Nanobody design against a PDZ domain-containing protein

The target is a PDZ domain-containing protein from Gammaproteobacteria.

Target sequence: PRENPVVSALGLQLSGVTAELRQRYRLRDDARGVIVTQVDPNSRAAERRVQAGDVILEVQNEAVNSPAEVTRRIDALKAEGRN

Starting nanobody, numbered sequentially along the chain: QVQLVESGGGLVQAGGSLRLSCAASGRTFSIRQMGWFRQAQGKEREFVATIILIFGFIYYTNSVKGRFTISRDDATNTVYLQMNSLKPEDTAIYYCAADGSRYYSSTMSISGVDYWGQGTQVTVSS

Every structure here, and every effect on binding, is a computational prediction rather than a measurement.

What does S106R do in the binder's CDR3 loop? S106 hydrogen-bonds to target E58 through both backbone and side chain, and rests against N61. Predicted binding is greatly reduced, so the starting nanobody remains the reference, the best design so far and the one that receives each new swap. The arginine keeps the backbone bond and lies against E58 and N61, but the side-chain bond is gone, although binder S105 picks one up to E58. The site probably suits serine's compact shape, even with an acidic neighbor.

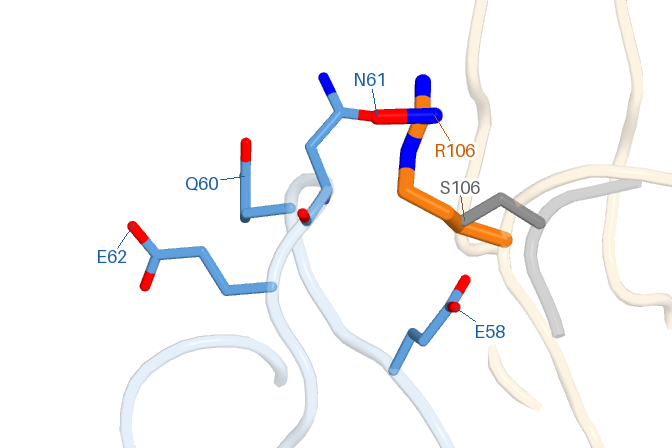
S106R beside target E58, Q60, N61 and E62, with the old side chain gray, the new one orange and target residues blue. These views use one predicted model apiece and draw its polar contacts as dashes; a bond that most other predictions lack is treated as absent in the text.

How does Y103L fare, also in CDR3? Y103 lies against target R28, V55 and L57 and hydrogen-bonds to the backbone of R28. The calculation strongly disfavors the swap. No reliable pose emerges, so the leucine's contacts cannot be described. Tyrosine's broad ring and hydroxyl may together anchor the loop in a way that a smaller, purely nonpolar side chain cannot.

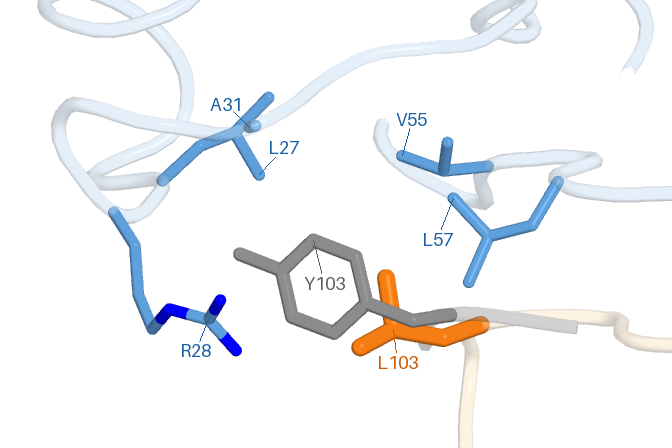
Y103L with target L27, R28, A31, V55 and L57.

What happens with S105R, where the CDR3 serine touches target L57 and E58? Predicted binding is improved, and this design becomes the reference. The arginine packs against L57, and neighboring binder S106 gains a hydrogen bond to the backbone of target Q60. A long side chain may cover L57 better and help settle the loop. Its charge could also suit E58, though no salt bridge appears at this stage.

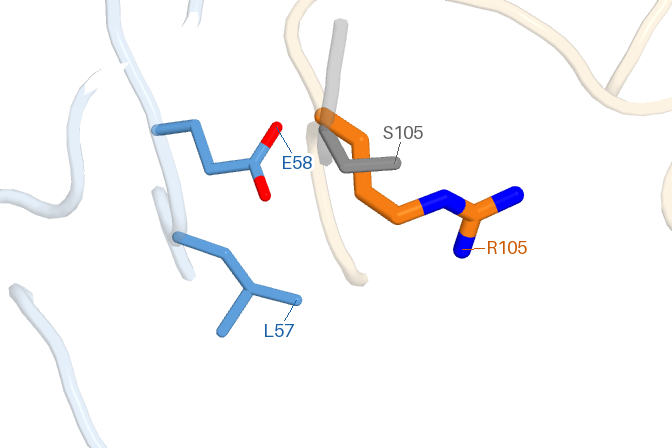
S105R with target L57 and E58.

What comes of pairing I31S in CDR1 with I54L in CDR2? I31 has no lasting contact with the target, while I54 sits against target A45, R48 and V50. The pair is disfavored by the calculation. S31 also stays clear of the target, and L54 keeps V50 but trades A45 and R48 for I56. Elsewhere, binder F29 leaves target R49 and binder R32 gains a hydrogen bond to Q51. Isoleucine's shape may fit this patch better, but the two swaps cannot be judged separately.

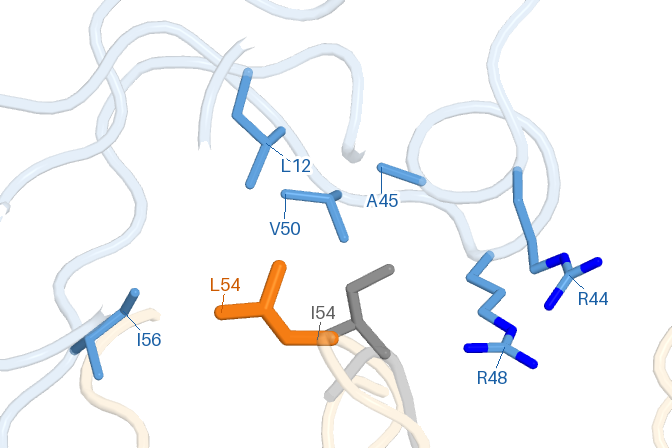
I54L with target L12, R44, A45, R48, V50 and I56.

Does Q33T matter, given that this CDR1 glutamine makes no steady contact with the target? Predicted binding is improved, and the swap joins S105R in the reference. The threonine makes no steady contact either, though binder R105 now packs against target E58. The contacts do not really explain the gain, which might come from an indirect effect on loop shape.

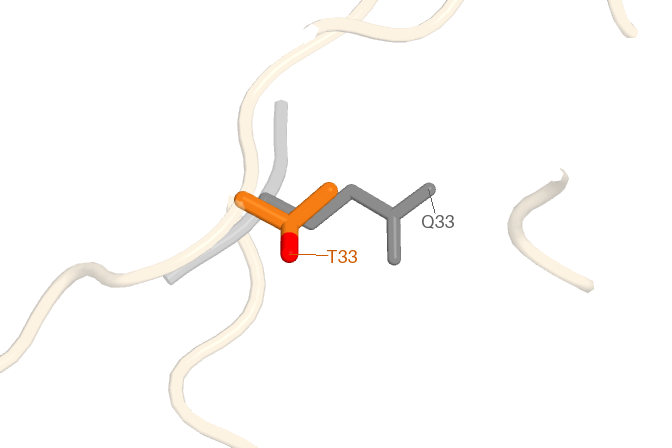
Q33T, with no target residue near enough to draw.

What is the effect of Y59L in CDR2, where the tyrosine leans on target Q60 and N61? Predicted binding is reduced. The leucine has no stable contact with the target, and binder S106 loses its backbone hydrogen bond to E58 while coming to rest against Q60. Leucine probably lacks the reach and flat face that let tyrosine cover this polar loop.

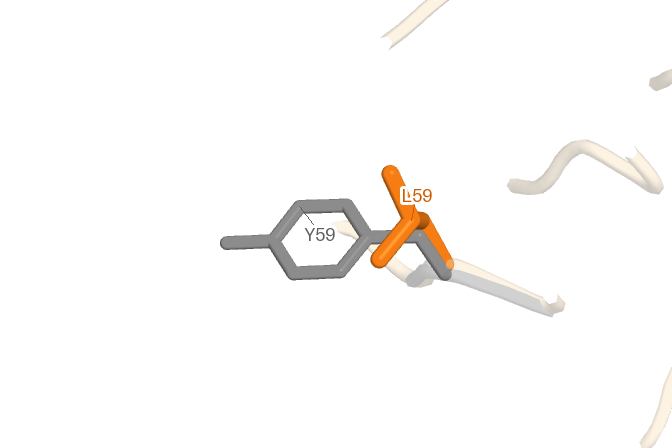
Y59L, with the old binder laid onto the new pose and no target residue near enough to draw.

And what of Y59I, which puts a different branched side chain in place of the ring touching target Q60 and N61? The calculation disfavors it heavily. Isoleucine also fails to hold a contact. Further off, binder F55 leaves target L12, and binder R102 loses its salt bridge to D54 while gaining a bond to the backbone of Y25. Both results at position 59 suggest that hydrophobicity alone cannot replace tyrosine.

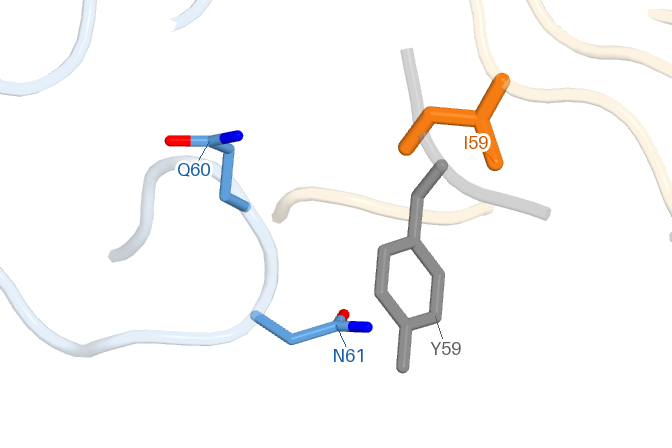
Y59I with target Q60 and N61.

How does the binder respond to F29S, at a CDR1 ring that lies against target R49? Predicted binding is essentially unchanged, and the reference keeps F29. Serine still touches R49. Binder I54 and F55 add contacts with target R48 and V50 respectively, while framework D74 loses a salt bridge to target R44. The ring seems to contribute little, unless these shifts compensate for it.

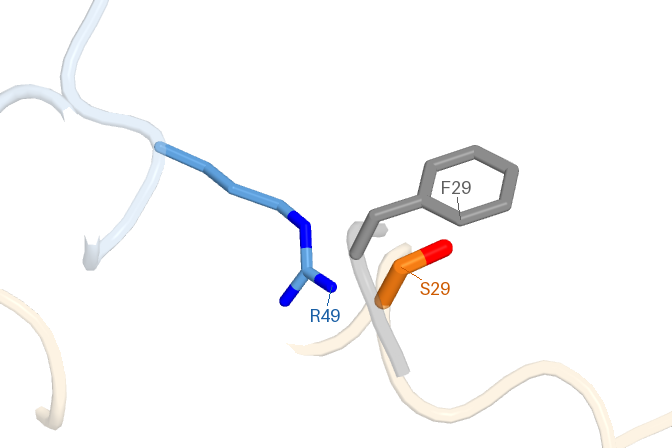
F29S with target R49.

What does Y104R bring to CDR3? Y104 hydrogen-bonds to target D54 and packs against D54 and I56, while its backbone pairs with those of V55, L57 and E58. Predicted binding is sharply reduced. Arginine preserves the backbone pairing and forms a salt bridge with D54, but gives up the packing. Among other shifts, the salt bridge between binder D74 and target R48 disappears. A new charge pair apparently cannot make up for a ring lying across the target's strand.

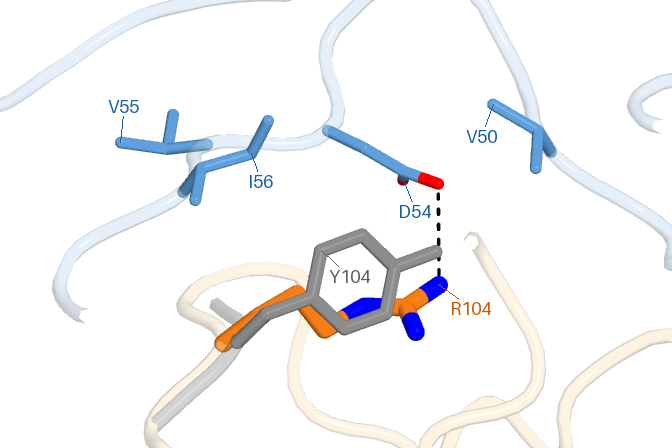
Y104R with target V50, D54, V55 and I56.

Where does F57S lead? This CDR2 phenylalanine nestles against target V59, I74 and L77, the last two on a helix. The swap is disfavored by the calculation. Serine only grazes V59, Q60 and L77, and the losses spread to binder Y59's contact with Q60, F55's with L12 and R102's salt bridge with D54. A small polar side chain likely leaves this hydrophobic patch poorly covered, even though binder F55 now reaches V59.

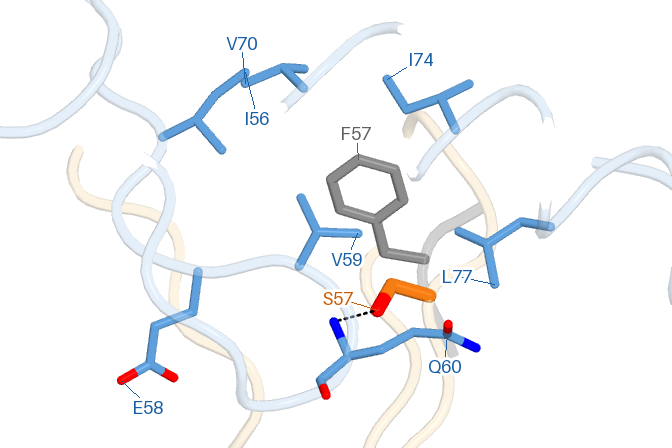
F57S with target I56, E58, V59, Q60, V70, I74 and L77.

What about F55L, at the nearby CDR2 ring that contacts target L10, L12 and I56? Predicted binding stays about the same, and the swap is not carried forward. Leucine retains only I56, while binder R102 exchanges its salt bridge with D54 for hydrogen bonds to the backbones of target Y25 and R26. The contacts with L10 and L12 appear dispensable, at least with a hydrophobic side chain still in place.

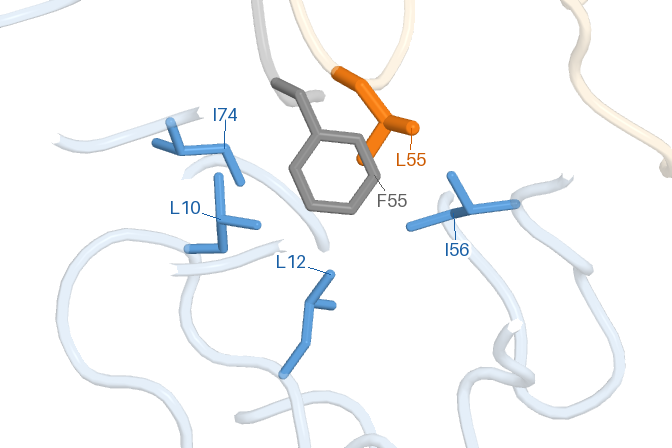
F55L with target L10, L12, I56 and I74.

What follows from R105G? The CDR3 arginine lies along target L57 and E58, with its positive charge near that of target R28. Predicted binding is reduced by a wide margin. Glycine scarcely reaches E58, binder S106 loses its bond to the backbone of Q60, and binder R102 lets go of D54. Lost packing and a more flexible loop probably outweigh any relief from separating the like charges.

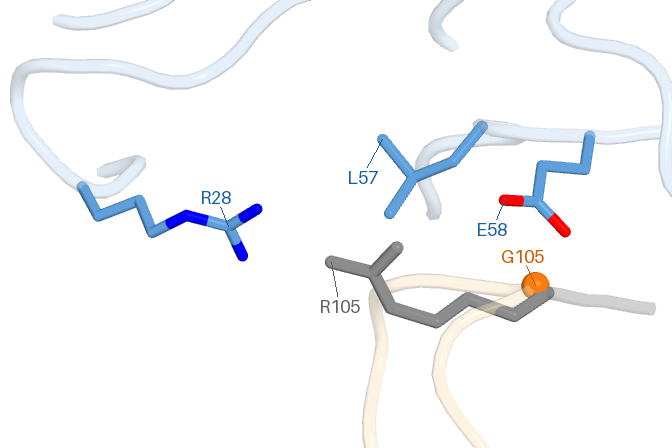
R105G with target R28, L57 and E58.

How do I58A and R105I perform together? I58, in CDR2, just brushes target Q60, while R105 packs against target L57 and E58 near R28. The calculation disfavors the combination. A58 brushes Q60 much as before, and I105 touches E58 but not L57. That would fit a need for a long side chain at position 105, although I58A may also be responsible.

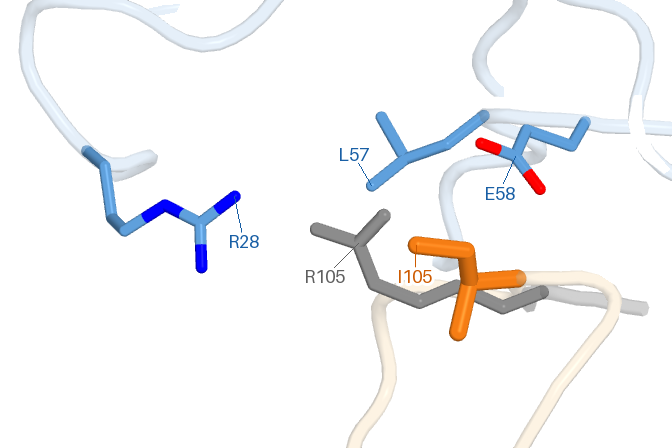
R105I with target R28, L57 and E58.

What happens when R32T is combined with S106N? R32, in CDR1, forms a salt bridge with target D54 and a hydrogen bond to the backbone of R49. S106 bonds to E58 and to the backbones of Q60 and N61, and also packs against N61. Predicted binding is much reduced. T32 has no steady contact, while N106 keeps its backbone bond to E58 but merely presses against V59 and Q60. Binder Y59 also leaves Q60. Polar bonds are lost at both sites, so either swap could account for the drop.

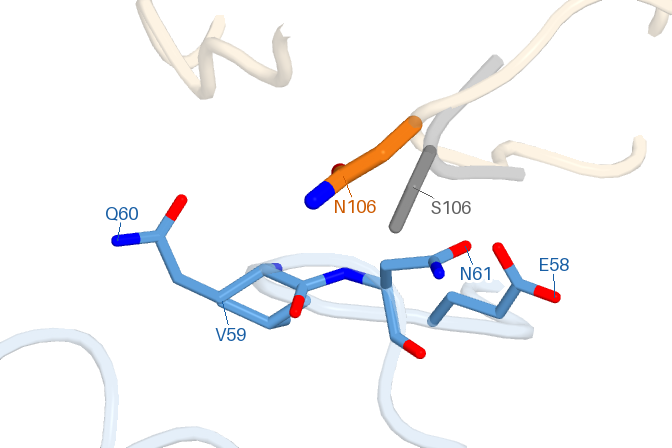
S106N with target E58, V59, Q60 and N61.

How does F29I compare with the phenylalanine resting on target R49? The calculation shows no clear preference, and the reference stays as it is. Isoleucine makes the same contact, with no changes elsewhere. Since serine is tolerated too, this CDR1 position seems to ask for no particular size or polarity.

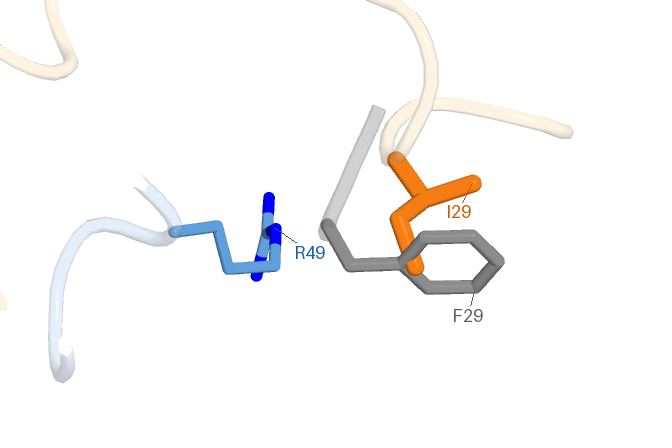
F29I with target R49.

What results from L53R in CDR2 together with T107R in CDR3? L53 meets the target through a backbone hydrogen bond to R48, and T107 has no regular contact. The pair is favored by the calculation, and both swaps enter the reference. R53 keeps the backbone bond, lies along target R48 and R49, and adds a hydrogen bond to the backbone of R49, while R107 only skims E58. Binder I54 and F57 gain target I56, as F55 leaves L12 and I56 and F29 leaves R49. Arginine's long stem and bond to the backbone may offset the nearby positive charges, but neither swap is tested alone.

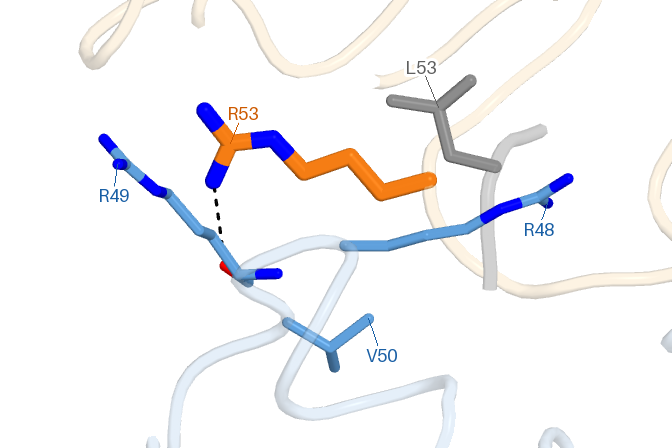
L53R with target R48, R49 and V50.

What does R32Y do on its own? The CDR1 arginine now hydrogen-bonds to target Q51 and both packs against and forms a salt bridge with D54. Predicted binding is reduced. Tyrosine finds no steady contact, and binder D74 stops packing against target R48, although binder I31 reaches R49. Like threonine earlier, tyrosine has no positive charge to offer D54, which is the likely cost.

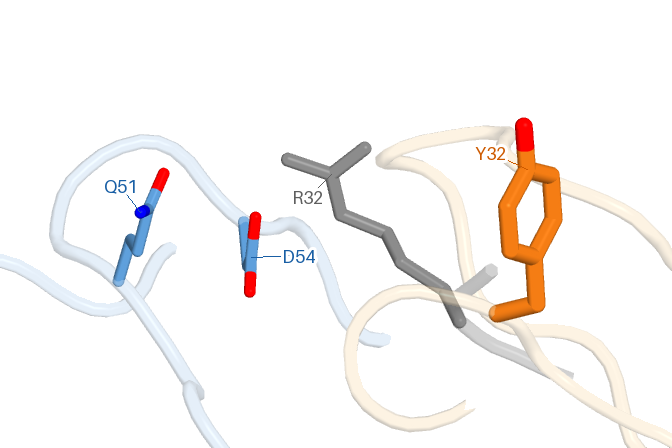
R32Y with target Q51 and D54.

How is S106Q received, at the serine that bonds to target E58, Q60 and N61? It is strongly disfavored by the calculation. Glutamine packs against V59 and makes none of those hydrogen bonds. CDR2 shifts too, with binder I58 and Y59 losing their hold on Q60 and F57 leaving I56, while F55 gains target L10 and I74. The longer side chain probably does not fit against the target's loop.

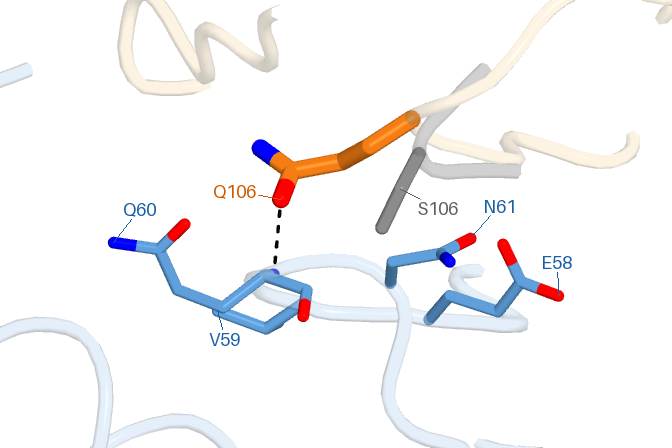
S106Q with target E58, V59, Q60 and N61.

And S106T, which adds a methyl group to the serine bonded to target E58, Q60 and N61? Predicted binding is greatly reduced. Threonine keeps those hydrogen bonds, adds a side-chain bond to E58, and packs against V59 in place of N61. However, binder I58 loses its backbone bond to Q60 and F57 leaves I56, while F55 again gains contacts. The local bonds do not explain so large a drop. Since every replacement tried here is bigger than serine, tight space is a plausible cause.

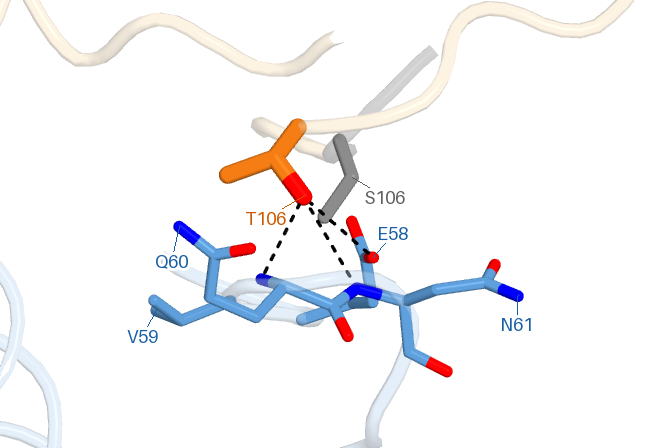
S106T with target E58, V59, Q60 and N61.

The best design overall carries Q33T, L53R, S105R and T107R. Its predicted binding is greatly improved over the start, and its interface is modelled with confidence.

Final sequence: QVQLVESGGGLVQAGGSLRLSCAASGRTFSIRTMGWFRQAQGKEREFVATIIRIFGFIYYTNSVKGRFTISRDDATNTVYLQMNSLKPEDTAIYYCAADGSRYYRSRMSISGVDYWGQGTQVTVSS

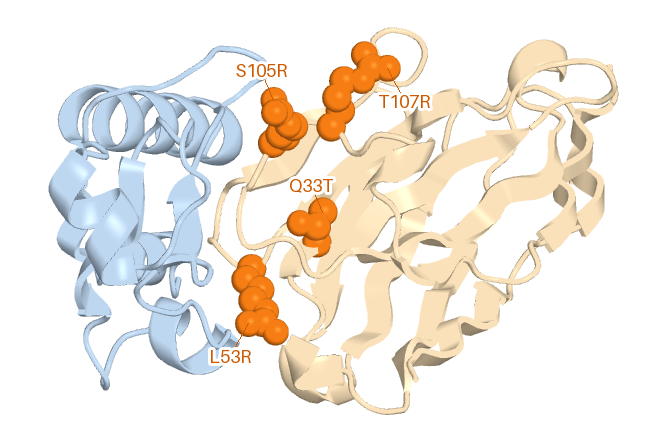
The whole final complex, with the target pale blue, the binder pale orange and the side chains that differ from the start as orange spheres.

The predictions favor a binder whose CDR3 runs alongside target residues D54 to E58, with binder R102 and Y104 pairing backbone to backbone. They favor tyrosine at binder position 103, against target R28, V55 and L57, and again at 104, over D54. Position 105 does best with arginine, which covers target L57 and in the final model forms a salt bridge with E58. Position 106 does best with a small serine bonded into the target's loop from E58 to N61.

Outside CDR3, the predictions favor a positive R32 facing target D54, a large hydrophobic F57 against target I56, V59 and I74, and Y59 over target Q60 and N61. R53 and R107 are favored as a pair, and T33 for reasons that remain unclear. Binder position 29 is tolerant, and 55 accepts leucine. The changes to avoid, by these calculations, are enlarging S106, stripping the side chain from position 105, removing the charge at 32, and replacing the rings at 57, 59, 103 or 104 with the nonaromatic side chains tried here, even when that creates a salt bridge.